Engineer: The target is a VOC domain-containing protein.

Target sequence: MASPLISDIAHSGLTVADLDDALVLWCSGLGFVLERTFTLDAEVTAATTGVRGAVIHAATVTLGPHRVELLQYDPPRLLESAGSPAQVGMVHIALTVSDLDRVLELCARHGWRPVGTPHRMKGGARAGTRIIYLEGALGGFLELIAPPQLP

Starting minibinder: SSNGPYDVERVKKKVLRLAAEAALAQLTNPEDKAITEQAIAILSKGGDEDDNLEDKQEGFRLYLEVVARVRAREAAAQ

Modelled complex:
């Protein structure tokens, strides 16, 4: 068989303000496995990202087959506000959670606030599923999806 | 600067310890647990503010050995 043009989704990237704080949330709090840490110097960073004058400190964390790459730019490039999930080009990571209230509390300690009250889906195969977006205090979005408990 | 796969200089030793402790809580294999406990012991040396690089490198190496063992076992079970 011919090799596919795209062989895998290697990771989802999330730029964070503080890598240590993010690792506490994602590993100690959310149960992801720390896989790797690395640093990209300013030359490599500029060549690969177009961002000049910064170093990247990064880590990958995994849950099952899924990998998230957490990146801290030094110096940081902070937004004045989180922006909107409706802005063209905006991306987010969605997490399936077993205890929505617990995850909301954990994320809030690390600067992730819900954009409103979680919505409970009605009818059909998704009845009872609760969904909410989180916005980061320093930018970005996560989505939490809490399915109903299985019988 | 370092671009190696085990460049832990930027990450605090305490954070590596917390990550290993979270992993330990999820492990069931006795050898995996023992190796992870050894990693945690190394990453606990000198108290919460200690950030000795040699400790971070050795502790993280042991931790990654466990990650590799778990992945190999999962691959064999598929």
């Amino acid at each position: 068989m011919a090799s596919p043009l795209i062989s895998d989704i290697a990771h989802s990237g999330l730029t964070v303000a503080d890598l240590d704080d993010a690792l506490v949330l994602w590993c100690s709090g959310l149960g992801f496995v720390l896989e790797r840490t690395f640093t990209l110097d300013a030359e490599v960073t500029a060549a690969t990202t177009g961002v000049r004058g910064a170093v990247i400190h990064a880590a990958t964390v995994t849950l099952g087959p899924h990998r998230v790459e957490l990146l801290q730019y030094d110096p940081p490039r902070l937004l004045e506000s989180a922006g909107s999930p409706a802005q063209v080009g905006m991306v987010h990571i969605a997490l399936t959670v077993s205890d929505l209230d617990r995850v909301l509390e954990l994320c809030a300690r690390h600067g992730w606030r819900p954009v409103g009250t979680p919505h409970r889906m009605k009818g059909g195969a998704r009845a009872g599923t609760r969904i909410i977006y989180l916005e980061g205090a320093l930018g970005g979005f996560l989505e939490l999806i809490a399915p109903p408990q299985l019988p | 600067s370092s671009n190696g796969p085990y460049d832990v200089e930027r990450v605090k030793k305490k954070v590596l310890r917390l990550a290993a402790e979270a992993a330990l809580a999820q492990l069931t294999n006795p050898e995996d647990k023992a190796i992870t406990e050894q990693a945690i012991a190394i990453l606990s040396k000198g108290g919460d503010e200690d950030d000795n690089l040699e400790d971070k490198q050795e502790g993280f190496r042991l931790y990654l050995e466990v990650v590799a063992r778990v992945r190999a076992r999962e691959a064999a079970a598929q």

Analyst: All structures and binding effects here are computed predictions, not experimental measurements.

Engineer: Is the R71Y variant a gain or a loss for binding, in your view?

Analyst: A large predicted loss. Binder Arg71, in helix 3, forms a salt bridge with target Glu35 and a hydrogen bond with target Thr62, despite the like charge of target Arg67 nearby. Tyrosine gives no reliable bound arrangement, so this starting design may depend on those polar links.

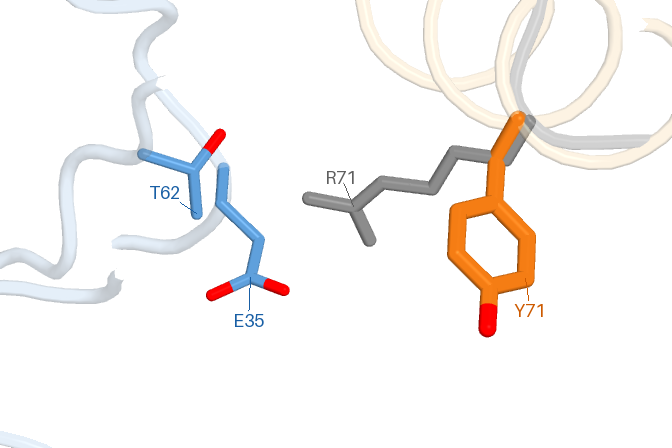
R71Y laid onto the earlier pose, with the old side chain gray, the new one orange, and target Glu35 and Thr62 blue. Here and below, any dashes link polar atoms that lie close in one sampled model; some don't hold up in repeat predictions, and the text doesn't count them.

Engineer: Does A19E outperform the working design?

Analyst: No, it is predicted to underperform badly. Binder Ala19, in helix 1, rests against target Cys27 and Leu34. With glutamate, the binder cannot be placed with confidence, plausibly because burying a charge against that nonpolar patch is costly.

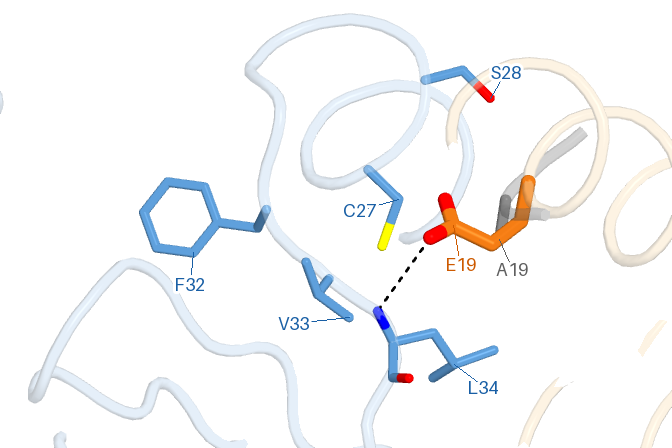
A19E with target Cys27, Ser28 and Leu34.

Engineer: Does V15I retain less affinity than the working design?

Analyst: Yes, far less, as modelled. Binder Val15, in helix 1, nestles against target Asp20, Leu23 and Val24. Isoleucine adds just one carbon, yet no convincing complex emerges, suggesting there is little spare room.

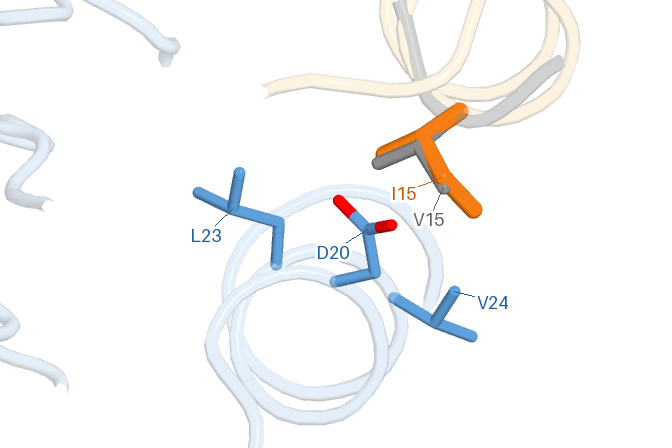
V15I with target Asp20, Leu23 and Val24.

Engineer: If we make R71N, do we lose affinity?

Analyst: Yes, predicted affinity falls sharply, and the binder's placement becomes uncertain. Asparagine is neutral and much shorter than arginine, so it probably cannot reproduce this design's links to target Glu35 and Thr62.

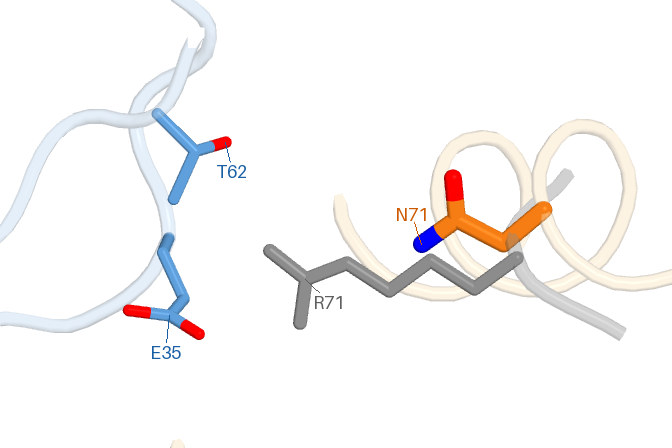
R71N with target Glu35 and Thr62.

Engineer: Should A22Y go into the affinity-maturation round?

Analyst: No, it is expected to undermine binding severely. Binder Ala22, in helix 1, only grazes target Cys27 and Ser28. Tyrosine leaves no dependable pose, perhaps because its ring is too bulky for the gap.

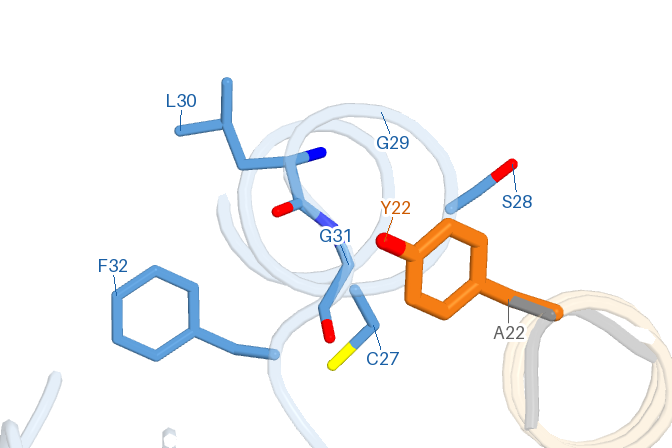
A22Y laid onto the earlier pose, with target Cys27 through Phe32.

Engineer: Would you call R10N a gain or a loss?

Analyst: A predicted gain, and it joins the working design. Arg10, in the binder's opening loop, pairs with target Asp20, leans on His57 and hydrogen-bonds to Gln72. Asparagine concentrates on target His57, both touching it and hydrogen-bonding to it. Elsewhere, the backbone of binder Leu18 gains a hydrogen bond to target Ser28, while binder Ala19 loses its packing and binder Gln26 its bond to target Gly31. The benefit may come from this resettling as a whole.

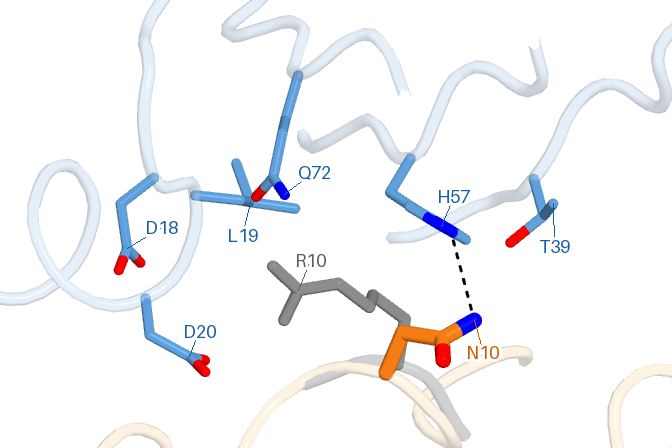
R10N with target Asp20, His57 and Gln72.

Engineer: Does F60E outperform this working design?

Analyst: No, it underperforms in the prediction. Binder Phe60, in helix 3, lies against target Leu34, whereas glutamate finds no lasting contact and probably suits that greasy neighbor poorly. Binder Leu64 and Val67 also lose their hold on target Glu35 and Val33, although binder Tyr6 and Ala19 gain packing.

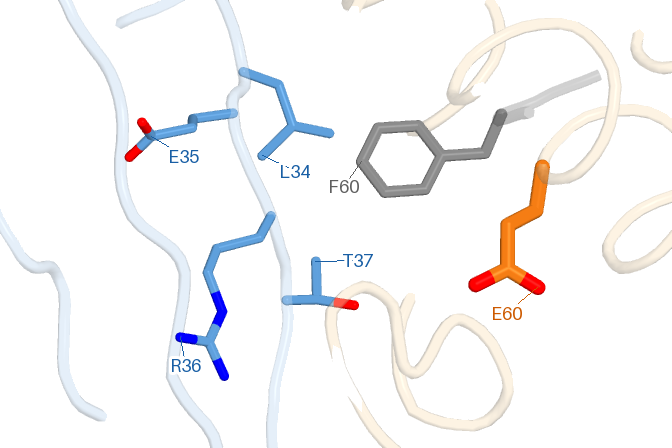
F60E with target Leu34 through Thr37.

Engineer: Does Y63R retain less affinity?

Analyst: Yes, its computed affinity is much lower. Binder Tyr63, in helix 3, both presses against target Leu34 and hydrogen-bonds to its backbone. Arginine yields no trustworthy complex. It can donate hydrogen bonds, but presumably cannot replace a flat ring with a well-placed hydroxyl.

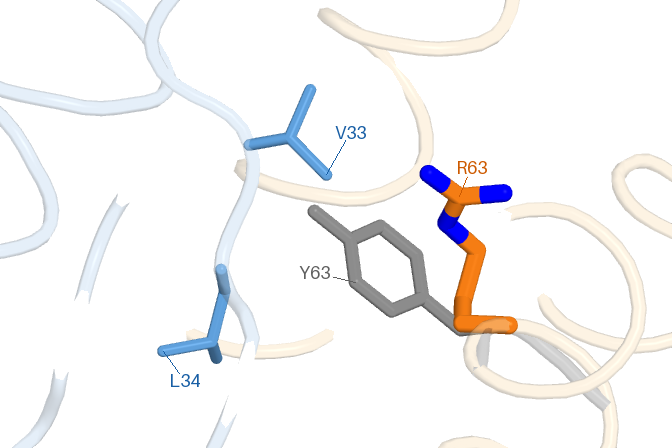
Y63R with target Val33 and Leu34.

Engineer: If we make A19H, do we lose affinity?

Analyst: Yes, a steep fall is predicted. In the working design, binder Ala19 just brushes target Cys27 and Ser28. With histidine the docking is unresolved, and its rigid, polar ring may be a poor match for the largely nonpolar surroundings.

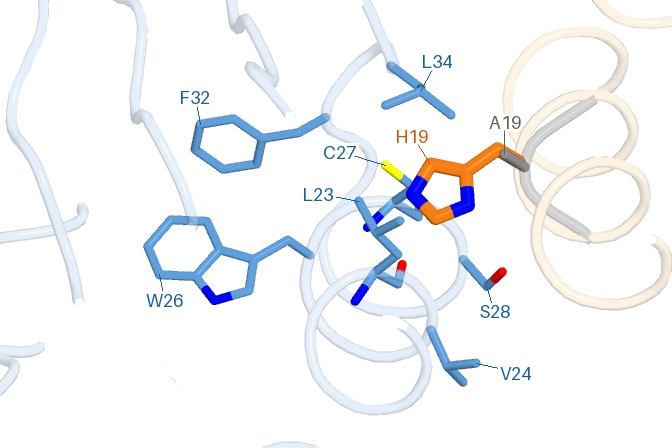
A19H laid onto the earlier pose, with target Leu23, Cys27, Ser28 and Leu34.

Engineer: Does R71M belong in the maturation round?

Analyst: No, it greatly weakens modelled binding and leaves no clear bound position. Methionine keeps much of arginine's length but cannot form its salt bridge to target Glu35 or donate a hydrogen bond to Thr62. Reach alone seems insufficient in this design.

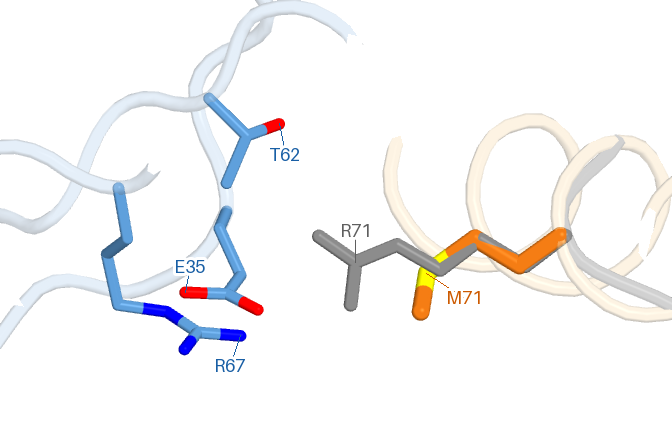
R71M laid onto the earlier pose, with target Glu35, Thr62 and Arg67.

Engineer: Is A19I a gain or a loss for binding?

Analyst: A large predicted gain, so the working design now carries R10N+A19I. Where alanine only skims the surface, isoleucine settles against target Cys27 and Leu34, probably filling a nonpolar hollow. Binder Asn10 also gains a hydrogen bond to the backbone of target Phe38. The binder gives up some contacts: Asp7 with target Phe38, Val15 with target Leu23, and Leu18 with target Ser28.

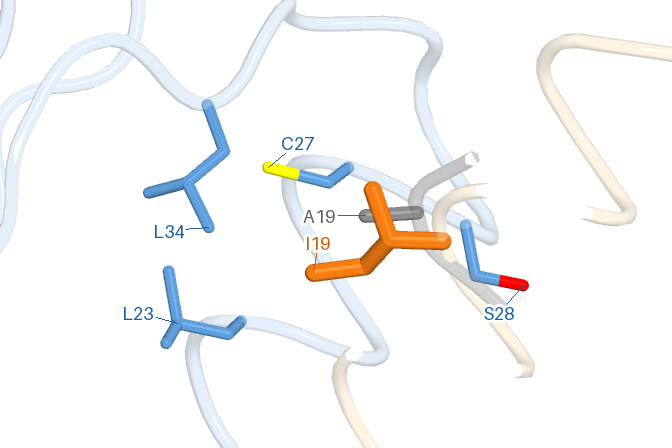
A19I with target Leu23, Cys27, Ser28 and Leu34.

Engineer: Does the reversal, N10R, outperform the working design?

Analyst: No, they are predicted to perform alike. Both side chains lie against target His57, and arginine hydrogen-bonds to it instead of to the backbone of target Phe38. Asparagine's earlier advantage apparently depends on the rest of the binder. Asn10 stays.

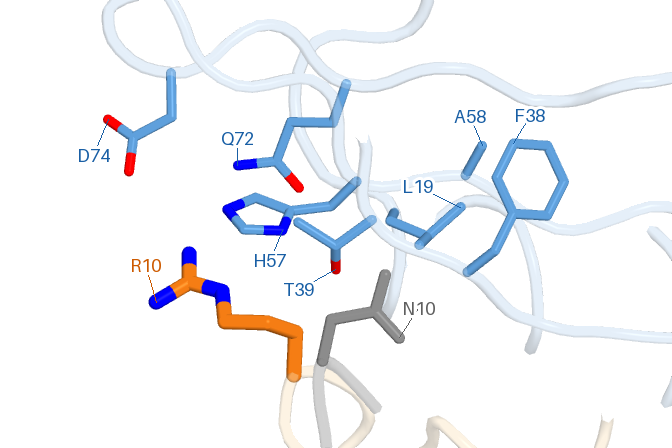
N10R with target Phe38, His57 and Gln72.

Engineer: Does I19R retain less affinity?

Analyst: Yes, far less by prediction. The packing against target Cys27 and Leu34 disappears, and the binder adopts a different pose in which its Arg19 forms a salt bridge with target Asp20. As with glutamate, the nonpolar patch seems to reject a charge.

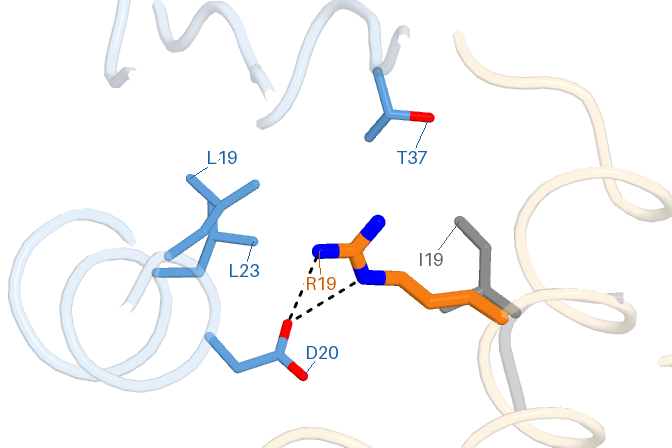
I19R with the old binder laid onto the new pose, showing target Leu19, Asp20, Leu23 and Thr37.

Engineer: If we make S1L, do we lose affinity?

Analyst: No, predicted affinity is about the same. Ser1, at the binder's tip, hardly reaches target Thr39, and leucine does no more, so its extra nonpolar surface probably goes unused. The working design keeps serine.

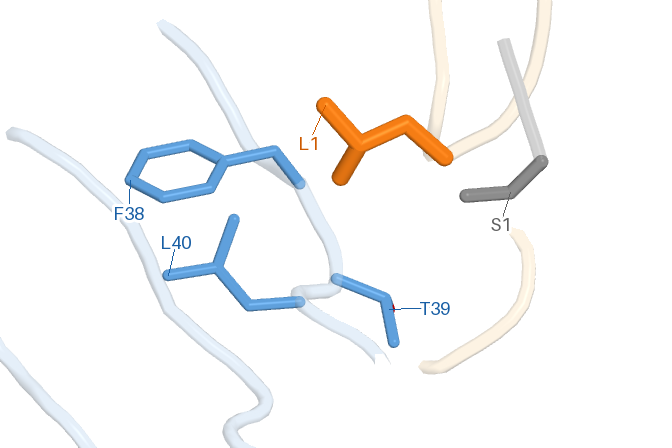
S1L with target Phe38, Thr39 and Leu40.

Engineer: Should R71Q go into the maturation round?

Analyst: It is optional, since modelled binding is essentially unaffected, and it is not carried forward. By now binder Arg71 keeps only its hydrogen bond to target Thr62, and glutamine makes no consistent contact. With the salt bridge already absent and binder Ile19 in place, this position may matter less. However, glutamine is untested in the earlier designs, so the tolerance could be specific to it.

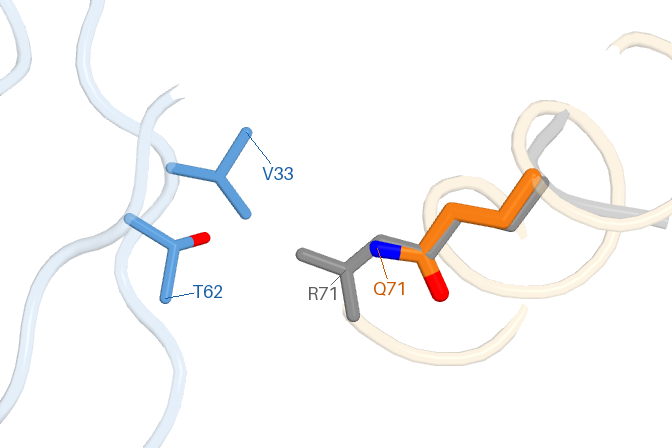
R71Q with target Val33 and Thr62.

Engineer: Do you see N3T as a gain or a loss?

Analyst: Neither; the prediction is a wash, and Asn3 stays. This binder loop residue hydrogen-bonds through its backbone to target Arg36. Threonine has no persistent contact, while binder Asp7 picks up packing against target Phe38, which may compensate.

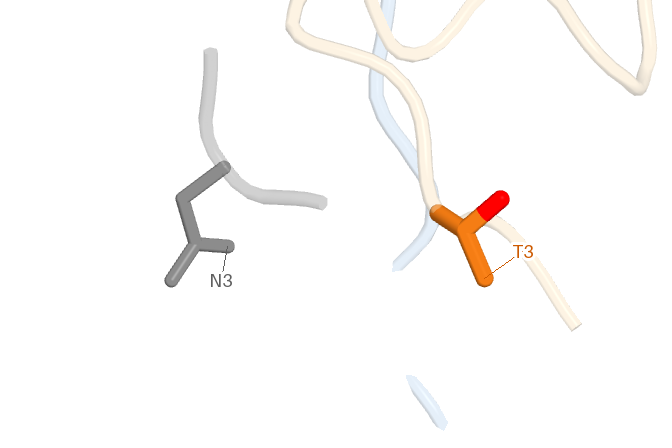
N3T with the old binder laid onto the new pose and no target residue close enough to draw.

Engineer: Does S1H outperform the working design?

Analyst: No, their computed binding is similar, so serine remains. Histidine gives up the glancing touch on target Thr39, and binder Leu64 comes away from target Glu35. Neither contact appears decisive here.

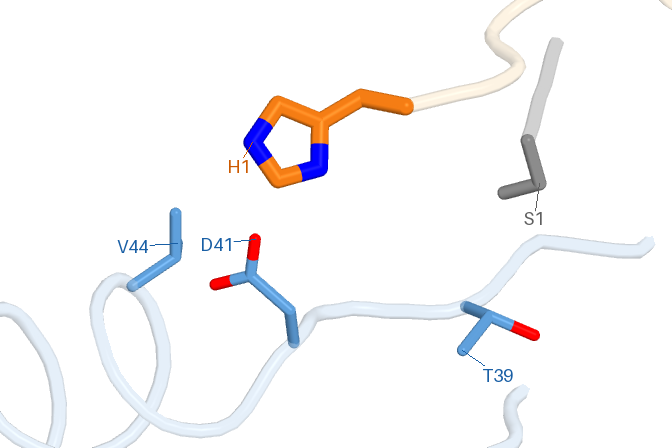
S1H with target Thr39, Asp41 and Val44.

Engineer: Does F60V retain less affinity?

Analyst: Yes, it is expected to retain less. Valine is nonpolar but loses phenylalanine's contact with target Leu34, suggesting that reach matters too. Binder Val11 and Tyr63 lose packing against target Thr37 and Val33, respectively. Binder Asp7 gains contacts with target Phe38 and Thr39, and binder Asn10 switches its hydrogen bond to target His57, apparently without making up the difference.

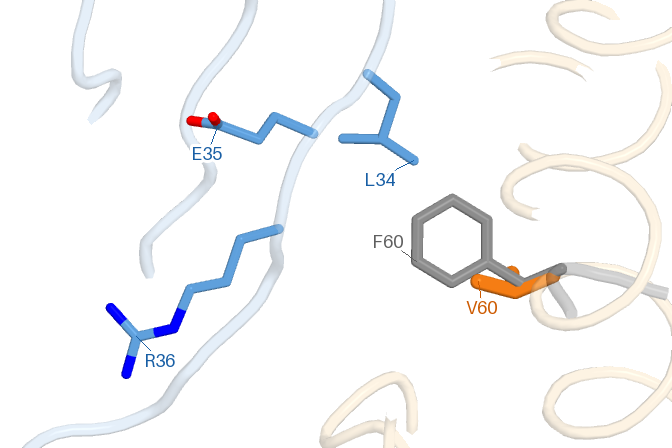
F60V with target Leu34, Glu35 and Arg36.

Engineer: If we make K12I, do we lose affinity?

Analyst: Yes, predicted affinity drops greatly. Yet isoleucine, like Lys12 in the binder's loop, touches target Asp20 and hydrogen-bonds to it through the backbone. Binder Asn10 loses its bond to target Phe38, and binder Tyr63 its packing against target Val33, but the contacts do not explain so large a drop. Removing a positive charge near target Asp20 may contribute.

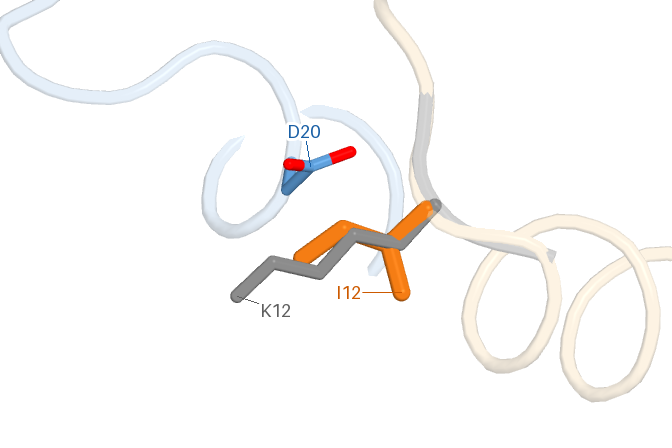
K12I with target Asp20.

Engineer: Which design is best overall?

Analyst: R10N+A19I, which is predicted to bind far better than the start and has a confidently modelled interface.

Its sequence is: SSNGPYDVENVKKKVLRLIAEAALAQLTNPEDKAITEQAIAILSKGGDEDDNLEDKQEGFRLYLEVVARVRAREAAAQ

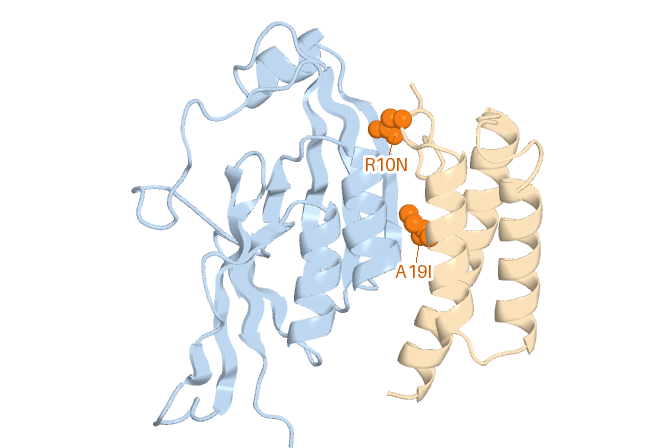
The final complex, with the target pale blue, the binder pale orange, and the R10N and A19I side chains as orange spheres.

Engineer: What does this target want from a binder?

Analyst: The predictions favor nonpolar coverage of target Cys27 and Leu34. On the binder, that means isoleucine at 19, a large ring like phenylalanine at 60, and tyrosine at 63, which adds a hydrogen bond to the target's backbone. Binder Val11, Leu64 and Val67 extend the packing, though no variant tests them. Compact side chains are favored at binder positions 15 and 22, with valine against target Asp20 and Val24, and alanine against target Ser28.

Around that core, the predictions favor keeping binder Lys12 beside target Asp20, and asparagine or arginine at 10 against target His57. Arginine is the safest choice at binder position 71, with glutamine tolerated in the final design, while positions 1 and 3 seem permissive. They disfavor charged residues or histidine at 19, extra bulk at 15 or 22, glutamate or valine at 60, arginine at 63 and isoleucine at 12, along with tyrosine, asparagine or methionine at 71, at least in the earlier designs.